The binder in this study, a nanobody, covers a surface of the ribosome-associated translation inhibitor RaiA made up of the protein's first strand, a neighbouring helix and the loop between them. All structures and binding outcomes here come from computer prediction rather than from measurement.

Target sequence: MKVIELIGFDDFEVETIEDVKRKMMPLADKYSKIFGTENIQSFRLAIETFKKDGGKDTHELTMSINTTKGDFRVKKQGWELLDLVDEVESVMERQIREKKERELKQREGRNA

Starting nanobody: EVQLVESGGGLVQAGGSLRLSCVASGIIDPDSSMAWYRQPPGNERDWVATIYRDILMYADSVKGRFTVSRDNAKNTLYLQMNSLEPEDTATYYCWDSSSRIWGQGTLVTVSS

Modelled complex:
């Protein structure tokens, strides 16, 4: 089983939580394929909301993937939660890709 | 037509355990996500846990204490609740995302 933890979402409406879950479900499959399900120790999405006088709330969204082969963490701030989910995922994917490319170059240098 | 019927609620002492069941009657899309929500007395309905295929999602407040599971052959969704606290007192509802229907709920009361 692939486990995703959502942290700090207790005060959001049903529709918002369901939309976040819809974005997160395919990511669980994606990262399980990349790392192997048994190698993922945790997959977390955490939110902190900052209240503003007379204005829009600001959110800080943190996506964390802890694996037996390394840890990844991306943090973004903004006003639109669903856009933030897309932003942190995009950065996460780039960080994972860049780490794998570095590891491949290191292996090729040792074996070549 | 689909109906969801929850059962297994009752009165339990803090630190105790309960197992909730949600039996679906009619045709449920086996690829639908299903969830548990709860409504504490006088409060809004809060998300608890979701299962979709082999993906499990949990609210932070129940992580490590509650386990969601599903038996597709029996059209039944389960919630195993351990280490119950008075703040877990609520009416628990089953939700099916594809049909967008709720069950009628089962009351859980946790006494100190």
């Amino acid at each position: 089983m692939k486990v995703i933890e959502l942290i700090g979402f207790d005060d959001f409406e049903v529709e918002t939580i369901e939309d976040v879950k819809r974005k997160m479900m395919p990511l669980a499959d994606k990262y399980s394929k990349i790392f192997g399900t048994e190698n993922i120790q945790s997959f977390r999405l955490a939110i902190e909301t900052f209240k503003k006088d007379g204005g829009k709330d600001t959110h800080e969204l943190t996506m964390s993937i802890n694996t037996t082969k390394g840890d990844f963490r991306v943090k973004k701030q903004g006003w639109e939660l669903l856009d933030l989910v897309d932003e942190v995922e995009s950065v996460m994917e780039r960080q994972i890709r860049e780490k794998k490319e570095r590891e491949l170059k290191q292996r090729e240098g040792r074996n070549a | 037509e689909v109906q969801l019927v929850e059962s297994g609620g009752g009165l339990v002492q803090a630190g105790g355990s309960l197992r909730l069941s949600c039996v679906a009657s009619g045709i449920i899309d086996p690829d639908s996500s299903m969830a548990w929500y709860r409504q504490p007395p006088g409060n809004e309905r809060d998300w608890v846990a979701t299962i979709y295929r082999d993906i499990l999602m949990y609210a932070d407040s129940v992580k490590g204490r509650f386990t969601v599971s599903r038996d597709n052959a029996k059209n039944t969704l389960y919630l195993q609740m351990n280490s119950l606290e008075p703040e877990d007192t609520a009416t628990y509802y089953c939700w099916d995302s594809s049909s967008r229907i709720w069950g009628q709920g089962t009351l859980v009361t946790v006494s100190s």

Residues are numbered sequentially along each chain, not by an antibody scheme. In the starting model, the nanobody's CDR2 runs alongside the target strand, with binder D54, L56, Y58 and framework D60 forming backbone hydrogen bonds to target K2, I4 and L6. Binder Y37, W47, T50, I55 and M57 reach the helix, where the target presents V14, I17, E18, K21, M25 and A28.

Each candidate mutates the parent, meaning the best design so far, and is compared with it.

## Candidate 1

How does the nanobody respond to D54→N/R100→E, in CDR2 and CDR3?

Result: The candidate underperforms the parent in silico and is dropped. Binder D54 forms a salt bridge with target K2, although it also lies near the acidic target D29. Neutral N54 keeps the backbone hydrogen bond but gives up the bridge and the packing against K2. E100 removes binder R100's proximity to the positive target R22 without finding a lasting partner, and binder D60 now sits near the similarly charged target E5. The lost bridge may matter, but neither mutation is tested alone.

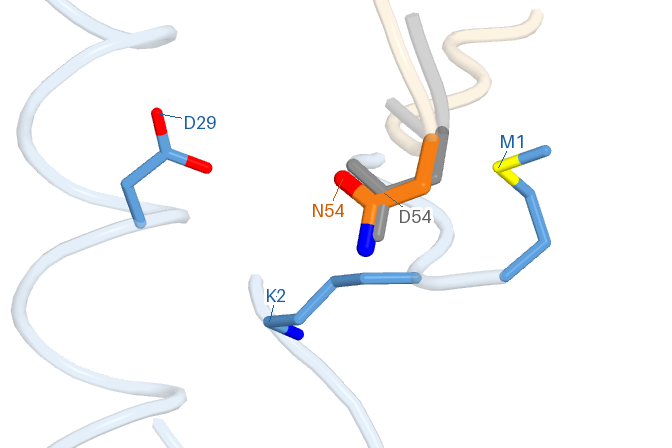
Binder D54→N beside target M1, K2 and D29, with the old side chain gray, the new one orange and target residues blue. Dashes in these pictures mark polar contacts in a single prediction; some don't hold up in repeat predictions, and the text doesn't count them.

## Candidate 2

What follows from A35→V in CDR1?

Result: In silico, it underperforms by a wide margin, and the parent stays. Binder A35 only grazes target K21, yet with valine the complex can no longer be modelled with confidence. A plausible inference is that the site has too little room for a branched, nonpolar side chain.

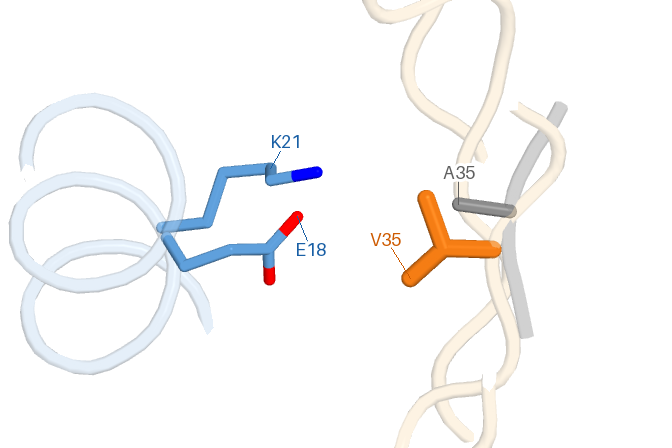
Binder A35→V with target E18 and K21.

## Candidate 3

How does the CDR2 pair R53→L/Y58→N compare with the parent?

Result: This pair underperforms in silico and is not kept. Binder position 53 just brushes target M1 with either residue. Binder Y58 rests against target V3 and hydrogen bonds through its backbone to I4 and L6, whereas N58 makes only marginal contact with them. Loosened strand pairing is the likelier cause, though R53→L may contribute.

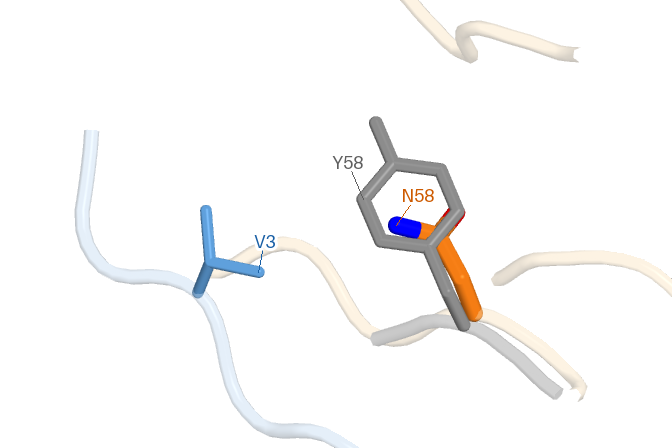
Binder Y58→N next to target V3.

## Candidate 4

What is the effect of M34→R in CDR1?

Result: The mutant outperforms the parent in silico, so R34 is carried forward. Neither methionine nor arginine at this binder position touches the target consistently. The contacts do not explain the gain, which could be an indirect effect on the nanobody's own structure.

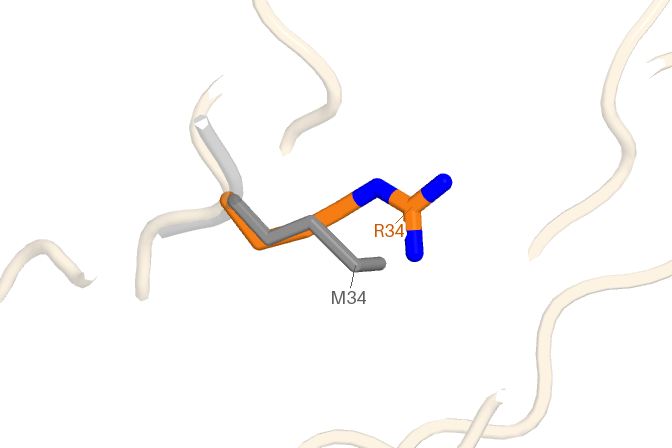
Binder M34→R, with no target residue close enough to draw.

## Candidate 5

What happens with A35→V/S97→G, in CDR1 and CDR3?

Result: The combination greatly underperforms in silico and is discarded. In the parent, binder A35 lightly contacts target K21, and binder S97 skims target E18 and R22. The candidate has no reliable predicted placement. Valine alone had the same effect in candidate 2, so little can be concluded about the glycine.

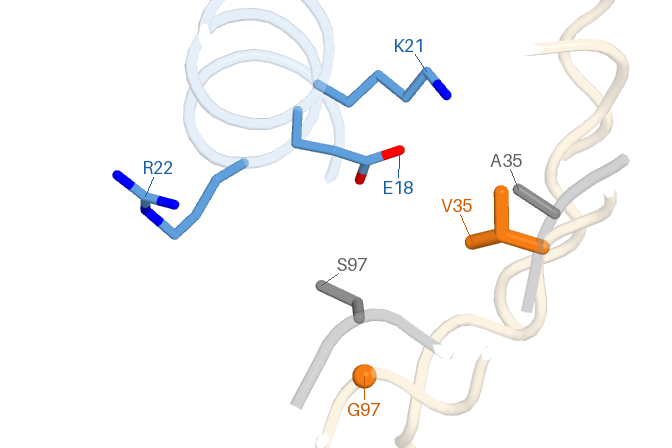
Binder A35→V/S97→G with target E18, K21 and R22.

## Candidate 6

How does R34→M/S99→E, again in CDR1 and CDR3, fare?

Result: It underperforms the parent in silico, and R34 remains. Neither binder position has a persistent target contact before or after. Undoing the favorable mutation of candidate 4 could account for the decline, leaving the effect of E99 unresolved.

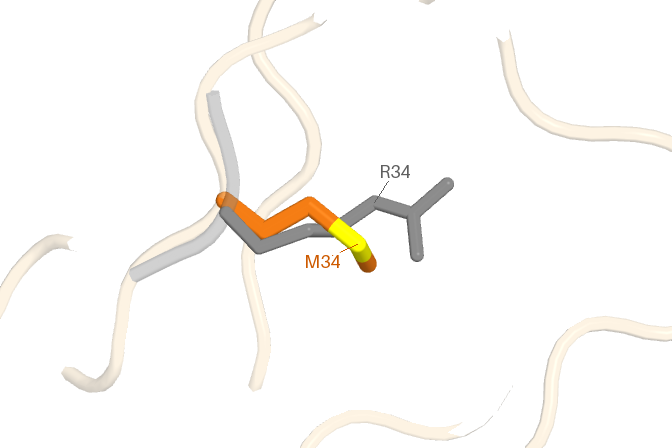
Binder R34→M, with no target residue within drawing range.

## Candidate 7

Where does A59→P/S97→D, in CDR2 and CDR3, leave the design?

Result: This design outperforms the parent in silico, and both mutations are retained. Binder S97 has only faint contact with target E18 and R22. D97 forms a salt bridge with R22, at the price of placing its negative charge near E18. Binder P59 keeps alanine's light touch on target L6 and adds one on D10. The bridge is an appealing explanation, but proline could also help by stiffening the backbone beside the paired strand.

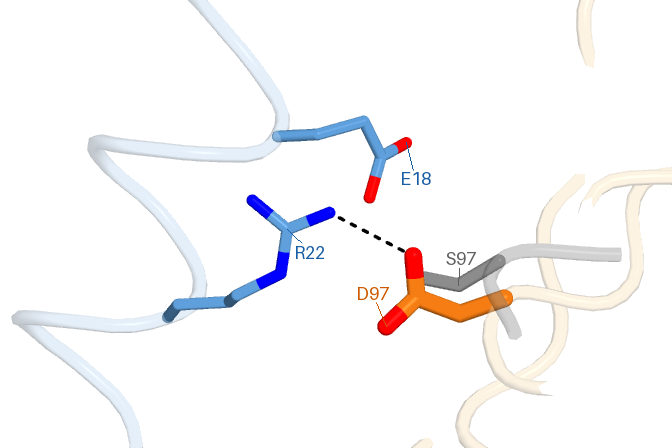
Binder S97→D with target E18 and R22.

## Candidate 8

What does Y52→S do in CDR2?

Result: In silico, the candidate is about level with the parent, which is kept. Serine lies against target M25 as tyrosine does, while binder M57 loses a contact with target M24. The aromatic ring therefore appears dispensable here.

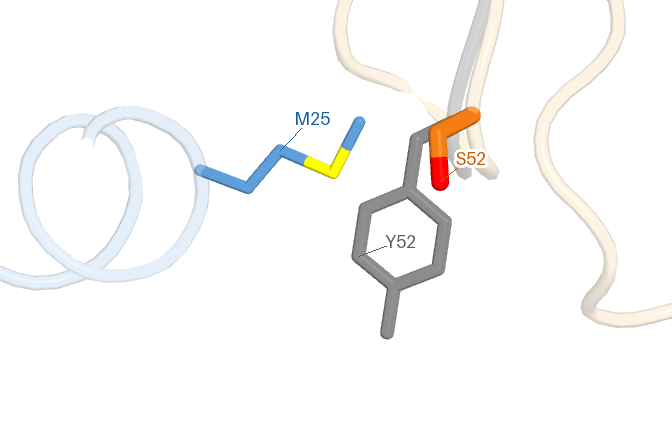
Binder Y52→S beside target M25.

## Candidate 9

How does the design take R100→K in CDR3?

Result: Performance in silico is essentially unchanged, so R100 stays. Binder arginine and lysine each put a positive charge near target R22, and the swap presumably leaves the electrostatics much as they were.

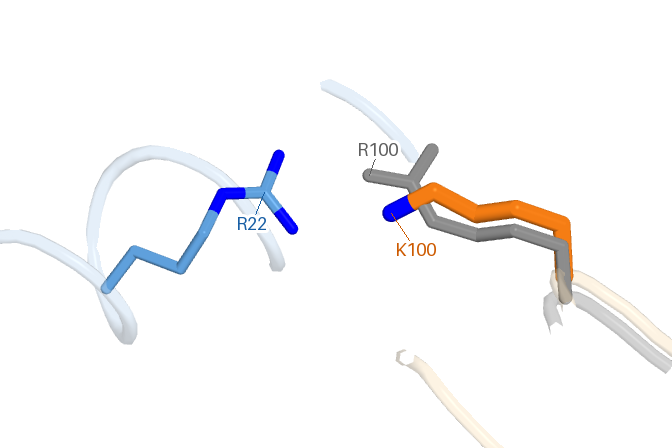
Binder R100→K near target R22.

## Candidate 10

What comes of A35→M/D54→E, in CDR1 and CDR2?

Result: The pair falls far short, underperforming in silico, and is set aside. In this parent, binder A35 grazes target K21, and the notable feature of binder D54 is its closeness to the acidic target D29. The mutant yields no trustworthy binding geometry. Crowding by methionine would fit the valine results at position 35, but the longer acid at 54 may share responsibility.

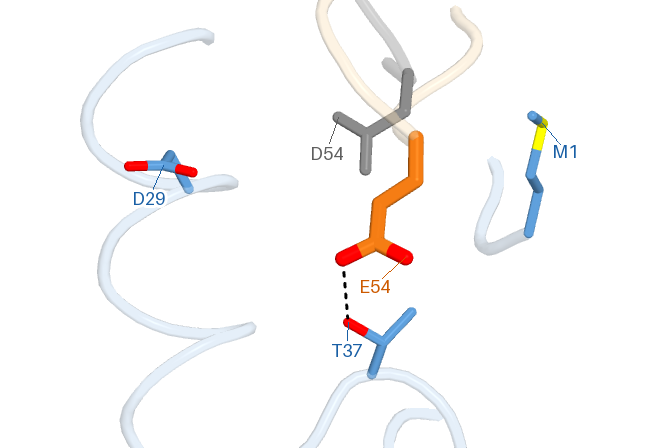
Binder D54→E with target M1, D29 and T37.

## Candidate 11

How does D54→L/Y58→H, both in CDR2, perform?

Result: It underperforms heavily in silico, leaving the parent in place. Binder L54 removes the charge near target D29 and makes a backbone hydrogen bond to target K2. Binder H58 preserves the backbone bonds to target I4 and L6 but leans on E5 instead of V3. Target M25 gains contact with binder S33 and loses it with I55. These losses of hydrophobic packing may outweigh any relief of repulsion, though the mutations' separate effects are unknown.

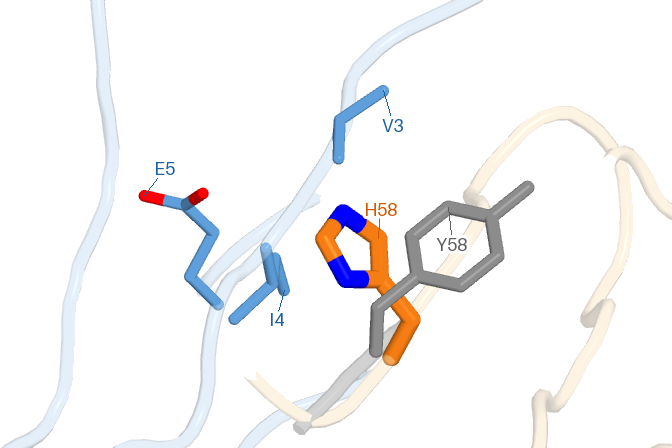
Binder Y58→H along target V3, I4 and E5.

## Candidate 12

What is the outcome of S33→Q/Y52→I, in CDR1 and CDR2?

Result: The candidate underperforms in silico and goes no further. Binder S33 sits at the fringe of target M25, while the longer Q33 hydrogen bonds to target E18 and K21. Binder I52 still contacts M25, but binder W102 loses its packing with target V14. That loss, or isoleucine's branched shape, might offset the new bonds. Added hydrogen bonds alone do not guarantee a better prediction.

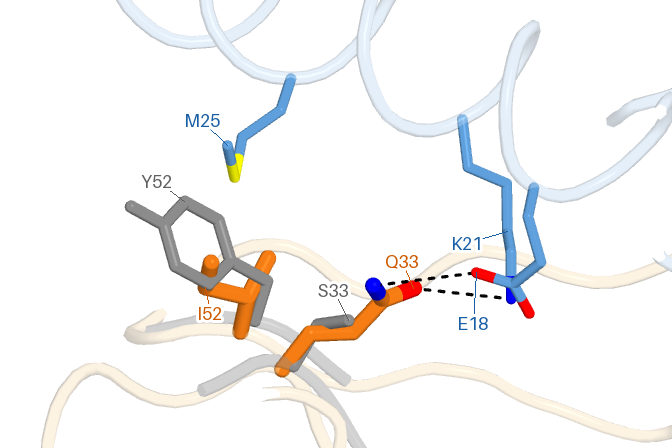
Binder S33→Q/Y52→I with target E18, K21 and M25.

## Candidate 13

What does L56→W bring to CDR2?

Result: Tryptophan underperforms leucine in silico by a large amount, so L56 stays. The backbone hydrogen bonds to target K2 and I4 persist, but the side chain now meets target M1 in place of V3, and binder S33 picks up target M25. Since this mutation stands alone, it suggests that leucine's fit against V3 matters and that a bulky ring cannot reproduce it.

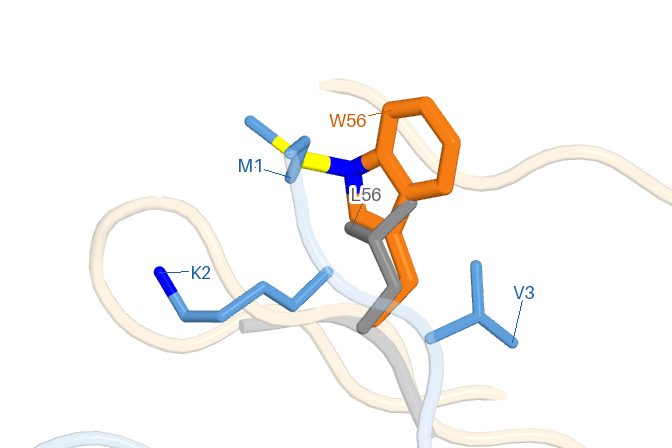
Binder L56→W with target M1, K2 and V3.

## Candidate 14

How does the CDR2 combination L56→M/Y58→H compare?

Result: In silico it underperforms, and neither mutation is adopted. Both binder positions keep their backbone bonds to the target strand, yet both let go of target V3, with H58 turning to E5. Binder I55 also loses target M25 and A28, while binder S33 gains M25 and binder D54 is no longer near target D29. As in candidates 11 and 13, strand pairing seems insufficient without the side-chain packing around it.

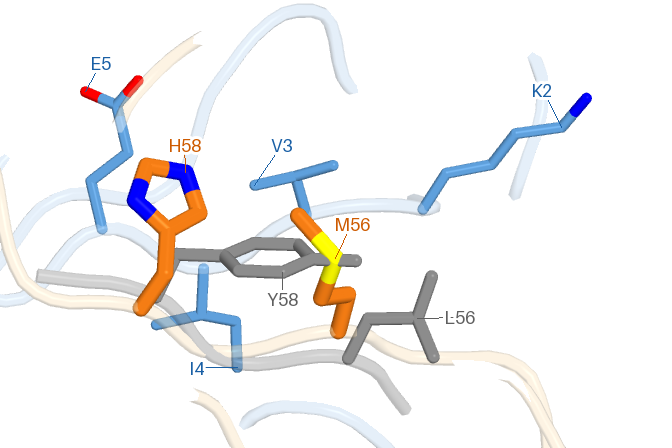
Binder L56→M/Y58→H along target K2, V3, I4 and E5.

## Candidate 15

What results from P30→I/A35→S, both in CDR1?

Result: The pair outperforms the parent in silico, and both mutations are carried forward. Where binder A35 merely grazes target K21, S35 hydrogen bonds to it. Serine adds a polar group with little bulk, which may be why it suits a site where candidates with valine or methionine fare badly. Binder position 30 has no regular target contact with either residue, and binder M57 loses target M24. An indirect benefit from I30 cannot be excluded.

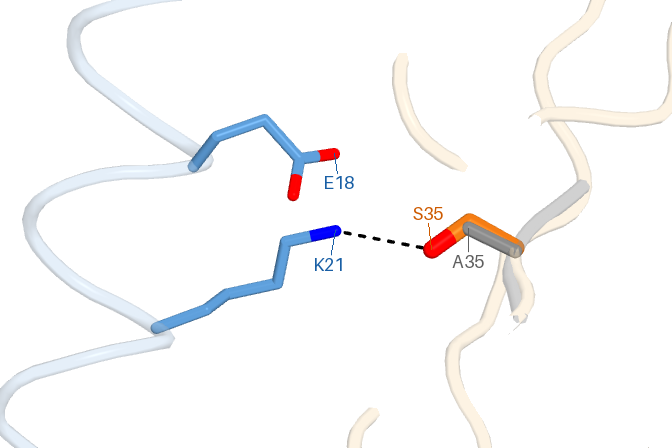
Binder A35→S with target E18 and K21.

## Candidate 16

How does Y52→S in CDR2 behave in the current parent?

Result: It roughly matches the parent in silico, and Y52 is retained. Binder S52 again maintains contact with target M25. Neighbouring binder R53 gains a salt bridge with target D29, without an evident net benefit.

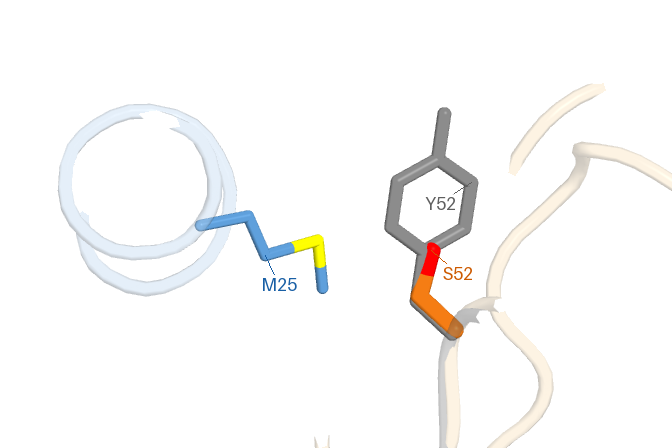
Binder Y52→S against target M25.

## Candidate 17

And how does R100→K in CDR3 behave in this parent?

Result: The two are about even in silico, so the parent stands. Binder K100, like R100, holds a positive charge close to target R22, consistent with the similar outcome.

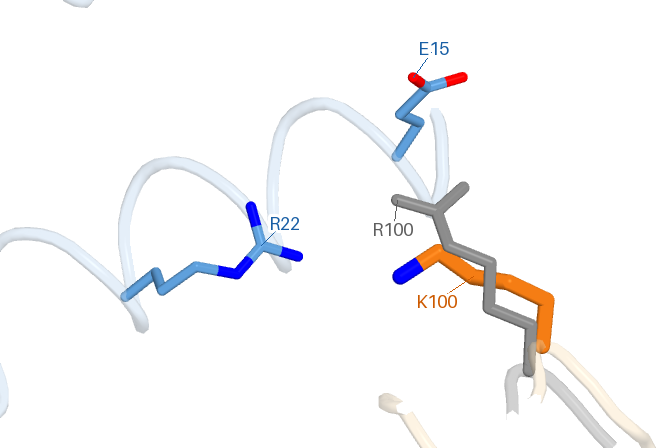
Binder R100→K with target E15 and R22.

## The best design

Candidate 15 is the best overall. It carries P30→I/M34→R/A35→S/A59→P/S97→D, far outperforms the starting nanobody in silico, and has a confidently predicted interface.

Final nanobody: EVQLVESGGGLVQAGGSLRLSCVASGIIDIDSSRSWYRQPPGNERDWVATIYRDILMYPDSVKGRFTVSRDNAKNTLYLQMNSLEPEDTATYYCWDDSSRIWGQGTLVTVSS

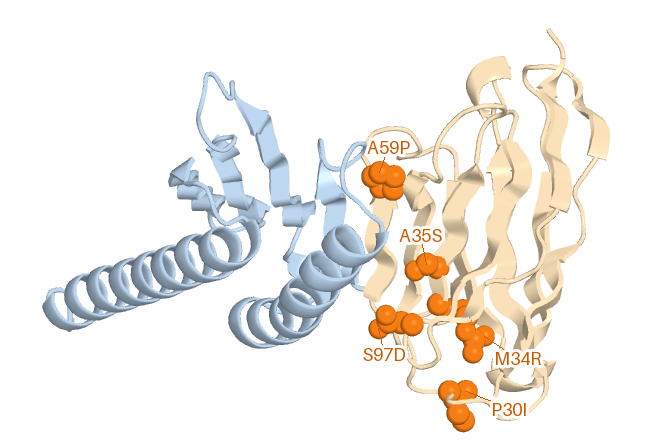
The whole final complex, with the target pale blue, the binder pale orange and side chains that differ from the start as orange spheres.

## What RaiA wants from a binder

Along the target strand, the predictions favor backbone pairing to K2, I4 and L6 through binder positions 54, 56, 58 and 60, supported by L56 and Y58 against target V3. Every candidate that replaces either of these two residues underperforms. Binder D54 and K63 add modelled salt bridges to target K2 and E5, although the D54 bridge is not seen in every parent.

Over the helix, the final model places hydrophobic binder W47, I55 and M57 across target I4, L6, I17, K21, M25 and A28, with binder Y37 and W102 on V14. These positions are never mutated, so their importance is inferred from contacts. The helix's charged residues take polar partners: binder S35 and T50 for K21, Y37 and W95 for E18, and D97 for R22. A small hydroxyl at 35 and an acid at 97 are favored, though each arrives with a second mutation. R34 is favored too, for reasons the contacts leave open.

Binder position 52 accepts tyrosine or serine, and position 100 arginine or lysine. The predictions argue against valine and probably other larger nonpolar residues at 35, tryptophan at 56, and changes that trade away packing on target V3.